# Mutational analysis of a nanobody interface on an adenine-specific DNA methyltransferase

## The starting interface

The target is a site-specific DNA methyltransferase (adenine-specific) from Enterobacteriaceae, a type of enzyme that methylates adenine in DNA; the sequence used may be only one domain of it. The binder is a nanobody. Every structure and every binding outcome below is computed, the outcomes from scores given to modelled interfaces, and none has been measured. Residues are numbered sequentially along each chain.

Target sequence: MSRFVLGNCIDVMTRIPDNAIDFILTDPPYLVGFRDRSGRTIAGDKTDEWLQPACNEMYRVLKKDALMVSFYGWNRVDRFMAAWKNAGFSVVGHLVFTKNYTSKAAYVGYRHECAYILAKGRPRLPQNPLPDVLGWKYSGNRHHPTEKPVTSLQPLIESFTHPNAIVLDPLCETQHNGSYVVMIVML

Starting design: QVQLVESGGGLVQAGGSLRLSCAASGRTFSLAVMGWFRQAPGKERESVAAISWDLDITHYADSVKGRFTISRDNSKNTVYLQMNSLKPEDTAVYYCAAKEFRSGRPLSGAAYWGQGTQVTVSS

Modelled complex:
């Protein structure tokens, strides 16, 4: 069952006990230059101000010996890395999701998404580790332009969780100005 | 200004069951998380279980998983700890704790604590 909670992600996470979440899978705003469907830039100093407190709360609510997978803005990896490490996470892996199409072109044609795998404590290794290069399937539907396709993320859920696991995405983007939807999925 | 009052402690034989209650009074609409801690003689206070006041999220210490169940009744502003299959190592003073909405603090830094109730498990 999925739950969507409207509100500031930090405020919503204060309602979650310490060490209660089995897995965090999140796609925070990339902090620079990204435009929404209306062409407005959605990343900036204001979003950056919330990054460290949000990471601190994600670390608190994540179970000991559990994983977080976070997408990030490649051109702001220094900000994300600092926030993760300051919150207490260890960096334990990296994932690349290759596309068979060019999603955006500038100096190069962008043909992948990437995410870090972060740990609280020392999670057990999975029995059947995923390859660190996975496919990215274009959804082709009318969903949010930054929405990650479910089929591309399902291997993460299957590999890093178990039945009845609680999965948190505290930075699920919404159409509301200044509001985030916190997604909590019980498998 | 929330007051927490524990009840339900006592003496029980190993393998037995006991249910603790924690009644909250005062400005209870601001509660976000409630939980139980315990402290055995000569040991540090440890987290036992916690529950979100308005989400379906609970947490248990590894030592009590499968034996203890935390629950809540929001209409009575009360949290319960059902303790089954009790062991002598469960002997401790049990404390109810509560954290307010927007505090940002972990439950170990909770805003409110009860006075504790003794649980003694004899072999």
């Amino acid at each position: 069952m999925s739950r969507f909670v409207l509100g500031n992600c930090i405020d919503v996470m204060t309602r979650i006990p310490d060490n209660a979440i089995d897995f965090i899978l999140t796609d925070p705003p990339y902090l620079v230059g990204f435009r929404d469907r209306s062409g407005r830039t959605i990343a900036g100093d204001k979003t950056d101000e919330w990054l460290q407190p949000a990471c601190n709360e994600m670390y608190r609510v994540l179970k000991k010996d559990a994983l977080m997978v976070s997408f990030y803005g490649w051109n702001r990896v220094d900000r994300f890395m600092a926030a993760w490490k300051n919150a207490g996470f260890s960096v334990v892996g990296h994932l690349v999701f290759t596309k068979n199409y060019t999603s955006k072109a500038a100096y190069v044609g962008y043909r992948h998404e990437c995410a870090y795998i972060l740990a609280k404590g020392r999670p057990r290794l999975p029995q059947n580790p995923l390859p660190d290069v996975l496919g990215w399937k274009y959804s082709g539907n009318r969903h949010h332009p930054t929405e990650k396709p479910v089929t591309s993320l399902q291997p993460l859920i299957e590999s890093f969780t178990h039945p009845n696991a609680i999965v948190l995405d505290p930075l699920c983007e919404t159409q509301h100005n200044g509001s985030y939807v916190v997604m909590i999925v019980m498998l | 200004q929330v007051q927490l009052v524990e009840s339900g402690g006592g003496l029980v034989q190993a393998g037995g069951s006991l249910r603790l209650s924690c009644a909250a009074s005062g400005r209870t609409f601001s509660l976000a998380v409630m939980g139980w801690f315990r402290q055995a003689p000569g040991k540090e206070r440890e987290s036992v279980a916690a529950i979100s006041w308005d989400l379906d999220i609970t947490h248990y210490a590894d030592s009590v998983k499968g034996r203890f169940t935390i629950s809540r009744d929001n209409s009575k502003n009360t949290v319960y700890l059902q303790m089954n299959s009790l062991k002598p190592e469960d002997t401790a003073v049990y404390y109810c704790a509560a954290k307010e909405f927007r505090s940002g603090r972990p439950l170990s830094g909770a805003a409110y604590w009860g006075q504790g109730t003794q649980v003694t498990v004899s072999s």

The parent sits on the target's first helix and the loop that follows it, with R15 near the centre. From CDR1, A32 and V33 pack against R15, and V33 also reaches P17. In CDR2, D54 and D56 form salt bridges with R15 and R3, the S52 side chain hydrogen-bonds to the backbone of R15, L55 lies on R15, and A50 meets P17. I57 covers I16, P17 and I184, while H59 holds the backbone of N19 and packs on N19 and A20. In CDR3, F101 packs on D11 and R15, and the backbones of R102 and L107 hydrogen-bond to T14 and D18. Two binder lysines lie near target residues of like charge: K99 near R60, and K65 near K63.

## CDR3 beside T14 and P53

Design 1 carries R102M and P106N. With this pair, the binder is predicted to bind the target far less avidly, and the parent is kept. In the parent, R102 bonds to T14 through its backbone and P106 lightly touches D18 and R60. The model finds no reliable placement for the variant, so its contacts cannot be read. One possible reason is that asparagine gives up the nonpolar surface of P106, but the pair is not separated.

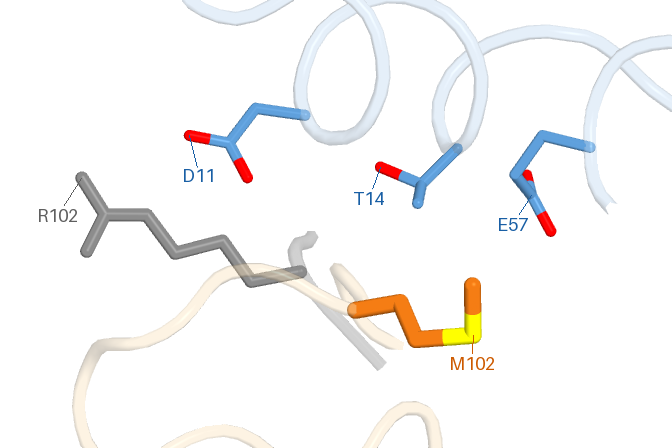
Close-up of R102M near target residues D11, T14 and E57, with the old side chain in gray, the new one in orange and the target in blue. Throughout, dashed lines are the polar contacts of just the one model drawn; the text counts only contacts that most of the models share.

Design 2 combines R105F and P106R. What happens to predicted binding with these mutations is that it goes down, and the parent stays. R105, which only grazed R60, becomes a phenylalanine that packs on P53, and the backbone of G104 gains a hydrogen bond to D11. R106 finds no lasting partner. The added contacts do not explain the drop; a new positive charge in the neighbourhood of R60 may contribute.

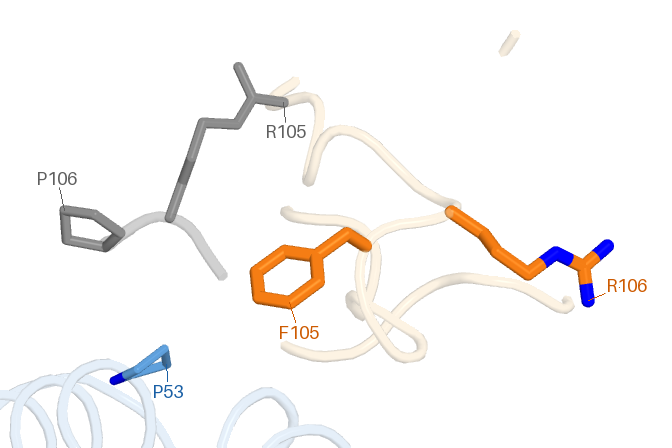
Close-up of R105F and P106R, with target residue P53 drawn.

Design 3 pairs K99Y with F101D. The reading here is a probable loss in affinity, so the parent is unchanged. Y99 no longer sits as a like charge beside R60, but it makes no stable contact of its own. D101 hydrogen-bonds to T14 in place of the packing of F101 on D11 and R15, and S52 loses its bond to the R15 backbone. The likely cost is an aromatic surface exchanged for an acid close to the acidic D11.

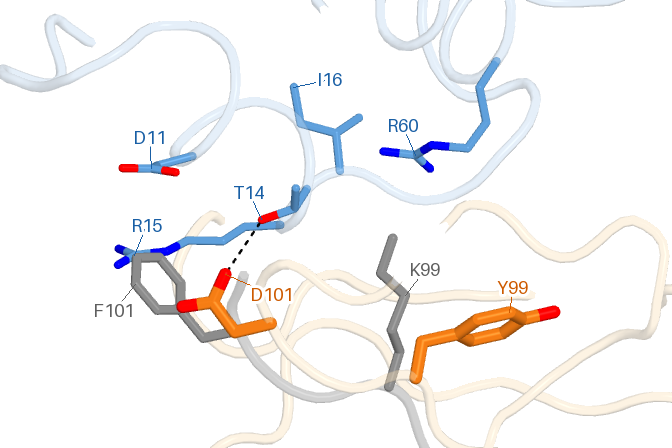
Close-up of K99Y and F101D among target residues D11, T14, R15, I16 and R60.

## The CDR2 acids and the far side of CDR3

Design 4 introduces D54W and D56Q. With these mutations, the binder is expected to bind far less avidly, and the parent remains in place. D54 and D56 supply the salt bridges to R15 and R3, and neither replacement carries a charge. Losing both negative charges opposite two arginines is a plausible cause, although the variant has no dependable modelled pose to confirm it.

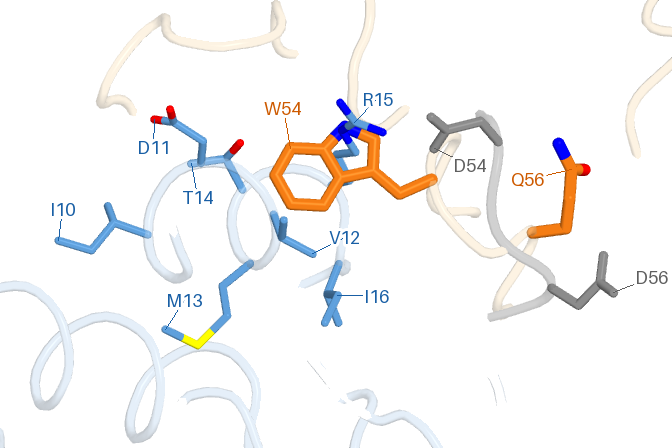
Close-up of D54W and D56Q along the target stretch from I10 to I16.

Design 5 contains S103D and A111D. What happens to predicted binding is that it falls, and the parent carries on. Neither position has a steady target contact before or after the change. The one recorded difference lies elsewhere, in the lost hydrogen bond from S52 to the R15 backbone. The contacts do not show how these two acids would cause that.

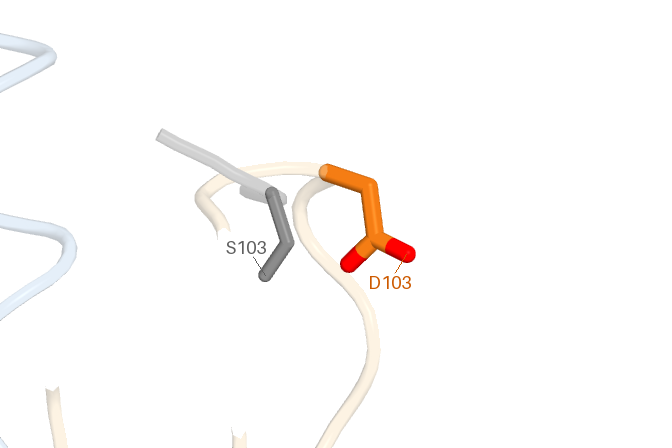
Close-up of S103D, with no target residue close enough to be drawn.

## CDR2 across the loop and strands

Design 6 brings together I57S and S108E. The reading is a probable and large loss in affinity; the parent is retained. I57 packs on I16, P17 and I184, whereas S108 merely brushes D18. Serine is small and polar, so it probably cannot replace isoleucine on this greasy patch. The modelled pose is too uncertain to show what S108E adds to the damage.

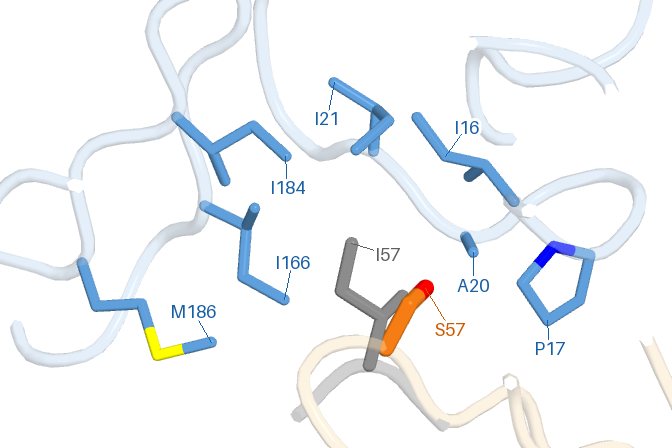
Close-up of I57S with target residues I16, P17, A20, I21, I166, I184 and M186.

Design 7 joins D56E to P106R. With this pair, the binder is predicted to bind much less avidly, and the parent holds its place. D56 makes the salt bridge with R3, and glutamate keeps the negative charge while lengthening the side chain. P106R adds a positive charge near R60, which may be part of the problem. Without a credible pose, the contacts cannot divide the blame.

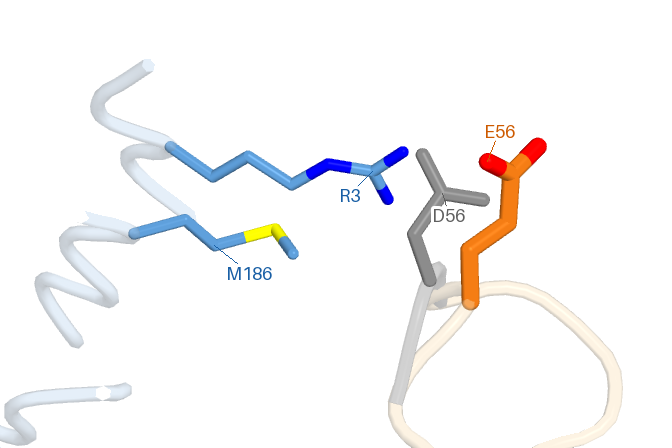
Close-up of D56E beside target residues R3 and M186.

Design 8 has S52R and L55N. What happens to predicted binding is that it drops sharply, leaving the parent as it was. S52 bonds to the R15 backbone, and L55 packs on the same target residue. The mutations put a positive charge near R15 and replace a nonpolar side chain with a polar one. Like-charge repulsion is a reasonable suspicion, but the new arrangement is not modelled with confidence.

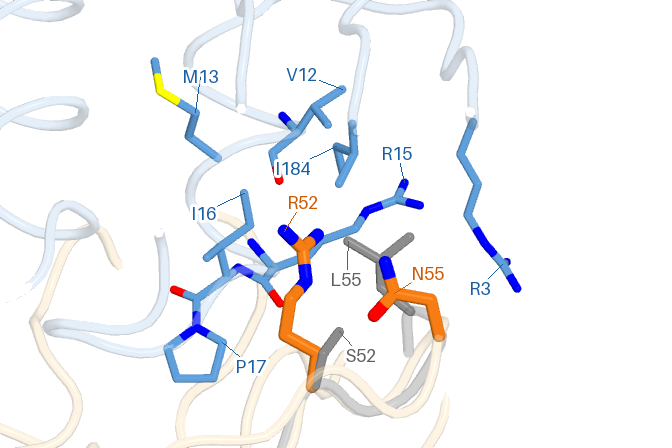
Close-up of S52R and L55N with target residues R3, V12, M13, R15, I16, P17 and I184.

Design 9 combines A50I and I51W. The reading is a probable loss in affinity, and a large one, so the parent continues. A50 packs on P17, and I51 just touches it. Both replacements are nonpolar, as suits a proline, but both are larger. Crowding is therefore the likelier fault, though the model offers no firm pose in which to see it.

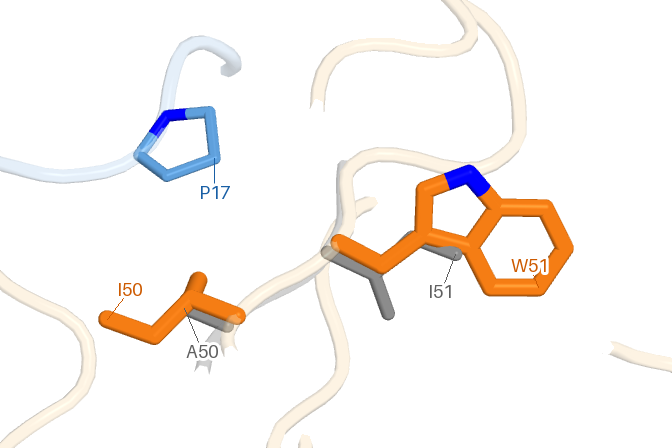
Close-up of A50I and I51W at target residue P17.

## Binder residues around R15

Design 10 carries S52D and F101E. With these mutations, the binder is expected to bind far less avidly, and the parent is not replaced. S52 holds the R15 backbone, while F101 packs on D11 and R15. Glutamate removes the aromatic surface and brings an acid towards D11, a probable source of repulsion. The share due to S52D remains unknown, as the pose is unreliable.

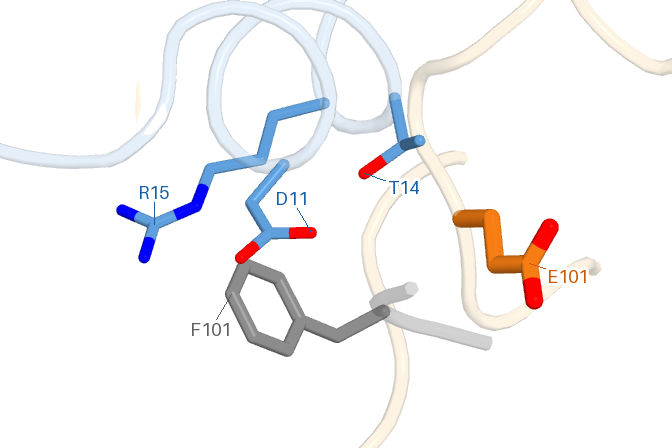
Close-up of F101E with target residues D11, T14 and R15.

Design 11 contains V33L and K99T. What happens to predicted binding is that it goes down, and the parent stands. L33 keeps the packing of V33 on R15 and P17 and adds I16, while T99 removes the like charge near R60 without finding a contact. Elsewhere, S52 loses its bond to R15 and H59 its packing on A20. Those losses may outweigh the extra packing, but which mutation causes them is unclear.

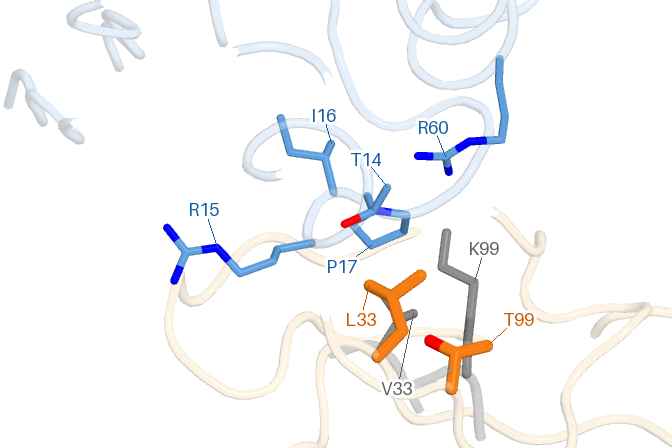
Close-up of V33L and K99T with target residues T14, R15, I16, P17 and R60.

Design 12 pairs K99L with F101D. The reading is a probable, large loss in affinity, and the parent is kept. K99L takes away the positive charge near R60, and F101D takes away the aromatic packing on D11 and R15. An acid near D11 is again the plainer suspect. The interface is not modelled securely enough to test this.

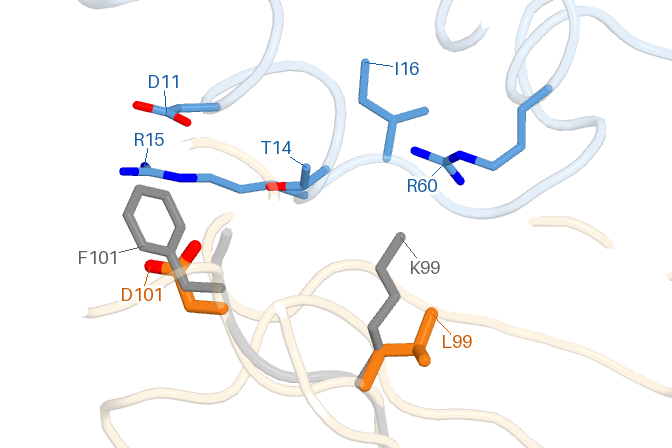
Close-up of K99L and F101D with target residues D11, T14, R15, I16 and R60.

## The CDR3 tip

Design 13 introduces R102G and A111D. With this pair, the binder is predicted to bind the target more avidly, and it becomes the new parent. G102 keeps the hydrogen bond to T14, as it can, because that bond comes from the backbone and not the side chain. D111 touches nothing, and the like-charge approach of K65 to K63 disappears. The contacts do not settle which mutation helps.

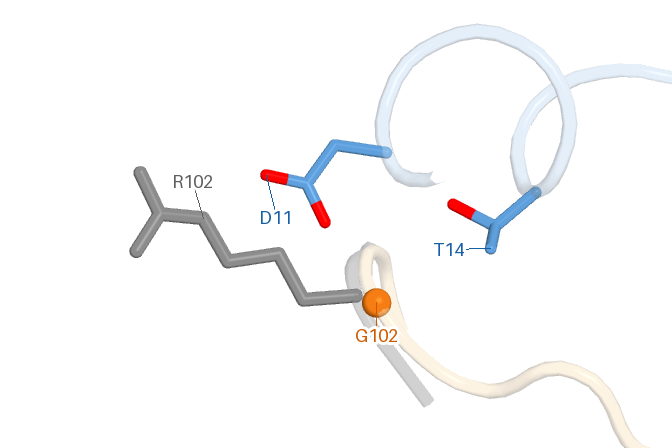
Close-up of R102G with target residues D11 and T14.

Design 14 adds G104R and G109Q to that parent. What happens to predicted binding is that it goes up, and this design becomes the parent in turn. G104 only skimmed T14, E57 and R60; R104 packs on I10 and E57, where its positive charge probably suits the acid. Q109 has no steady contact. S52 also gains packing on P17 and I57 on I166, while H59 gives up A20.

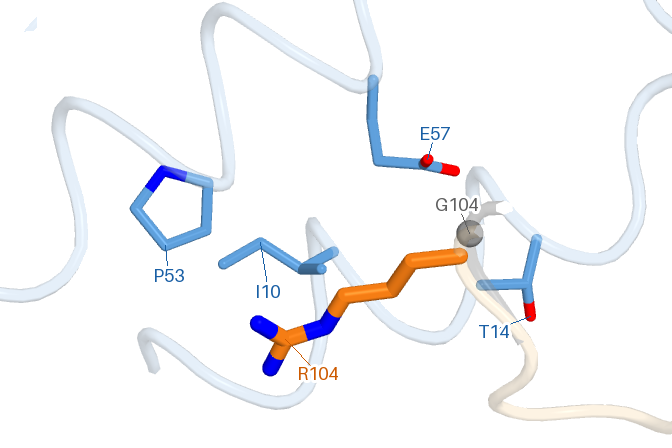
Close-up of G104R with target residues I10, T14, P53 and E57.

## CDR1 and CDR2 beside the CDR3 tip

Design 15 combines V33Y and R104Y. The reading is a probable and large loss in affinity, so the parent from design 14 stays. V33 packs on R15 and P17, and R104 on I10 and E57. Tyrosine at 104 lacks the positive charge facing E57, which may account for part of the fall. V33Y changes at the same time, and no trustworthy pose separates the two.

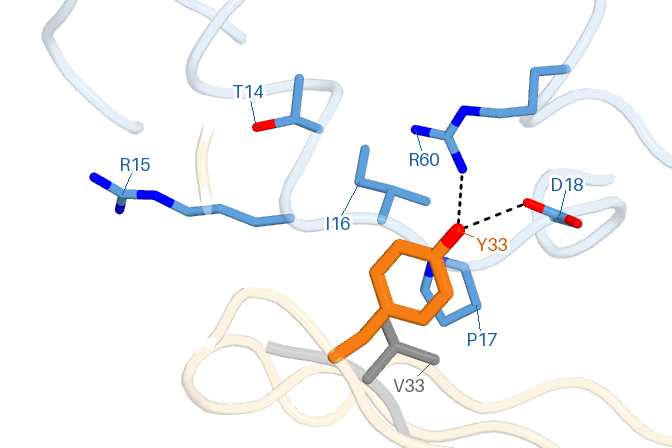
Close-up of V33Y with target residues T14, R15, I16, P17, D18 and R60.

Design 16 has S52W and D56Y. With these mutations, the binder is expected to bind far less avidly, and the parent is again retained. Here S52 bonds to the R15 backbone and packs on P17, while D56 no longer bridges to R3 and only grazes M186. A bulky tryptophan in place of a small serine is the likelier difficulty, though the uncertain pose leaves this open.

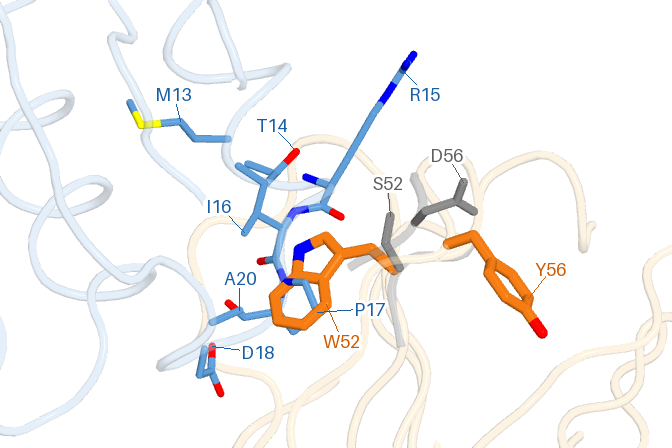
Close-up of S52W and D56Y with target residues M13, T14, R15, I16, P17, D18 and A20.

## The final design

Design 14 is the best overall. It carries R102G, A111D, G104R and G109Q, and its predicted binding is far better than that of the starting design.

Final design: QVQLVESGGGLVQAGGSLRLSCAASGRTFSLAVMGWFRQAPGKERESVAAISWDLDITHYADSVKGRFTISRDNSKNTVYLQMNSLKPEDTAVYYCAAKEFGSRRPLSQADYWGQGTQVTVSS

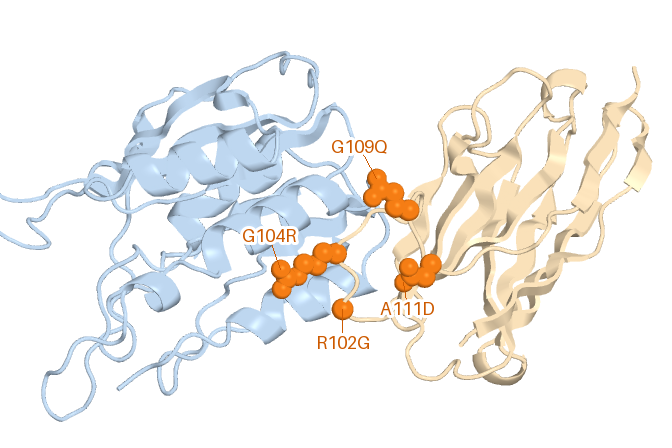
The whole final complex, with the target in pale blue, the binder in pale orange and the side chains that differ from the start as orange spheres.

## What this target wants from a binder

The predictions favor a binder that surrounds R15 and covers the neighbouring I16 and P17. Position 52 favors a small serine that can reach the R15 backbone: arginine, aspartate and tryptophan all accompany large predicted losses, each alongside a second mutation. Position 54 favors an acid facing R15. The case for D56 is weaker, since its bridge to R3 is absent from the final interface, yet every replacement tried there comes with a large loss.

Nonpolar side chains suit positions 33, 50, 55 and 57, with modest size apparently preferred at 33 and 50. Position 101 favors an aromatic residue, and acids near D11 are best avoided. At 102 the backbone does the work, so glycine is acceptable. At 104 the predictions favor arginine, beside I10 and E57. P106 and K99 are safest left alone, although the contacts do not explain why K99, so close to R60, should be worth keeping. Because the mutations were made in pairs, each of these preferences remains provisional.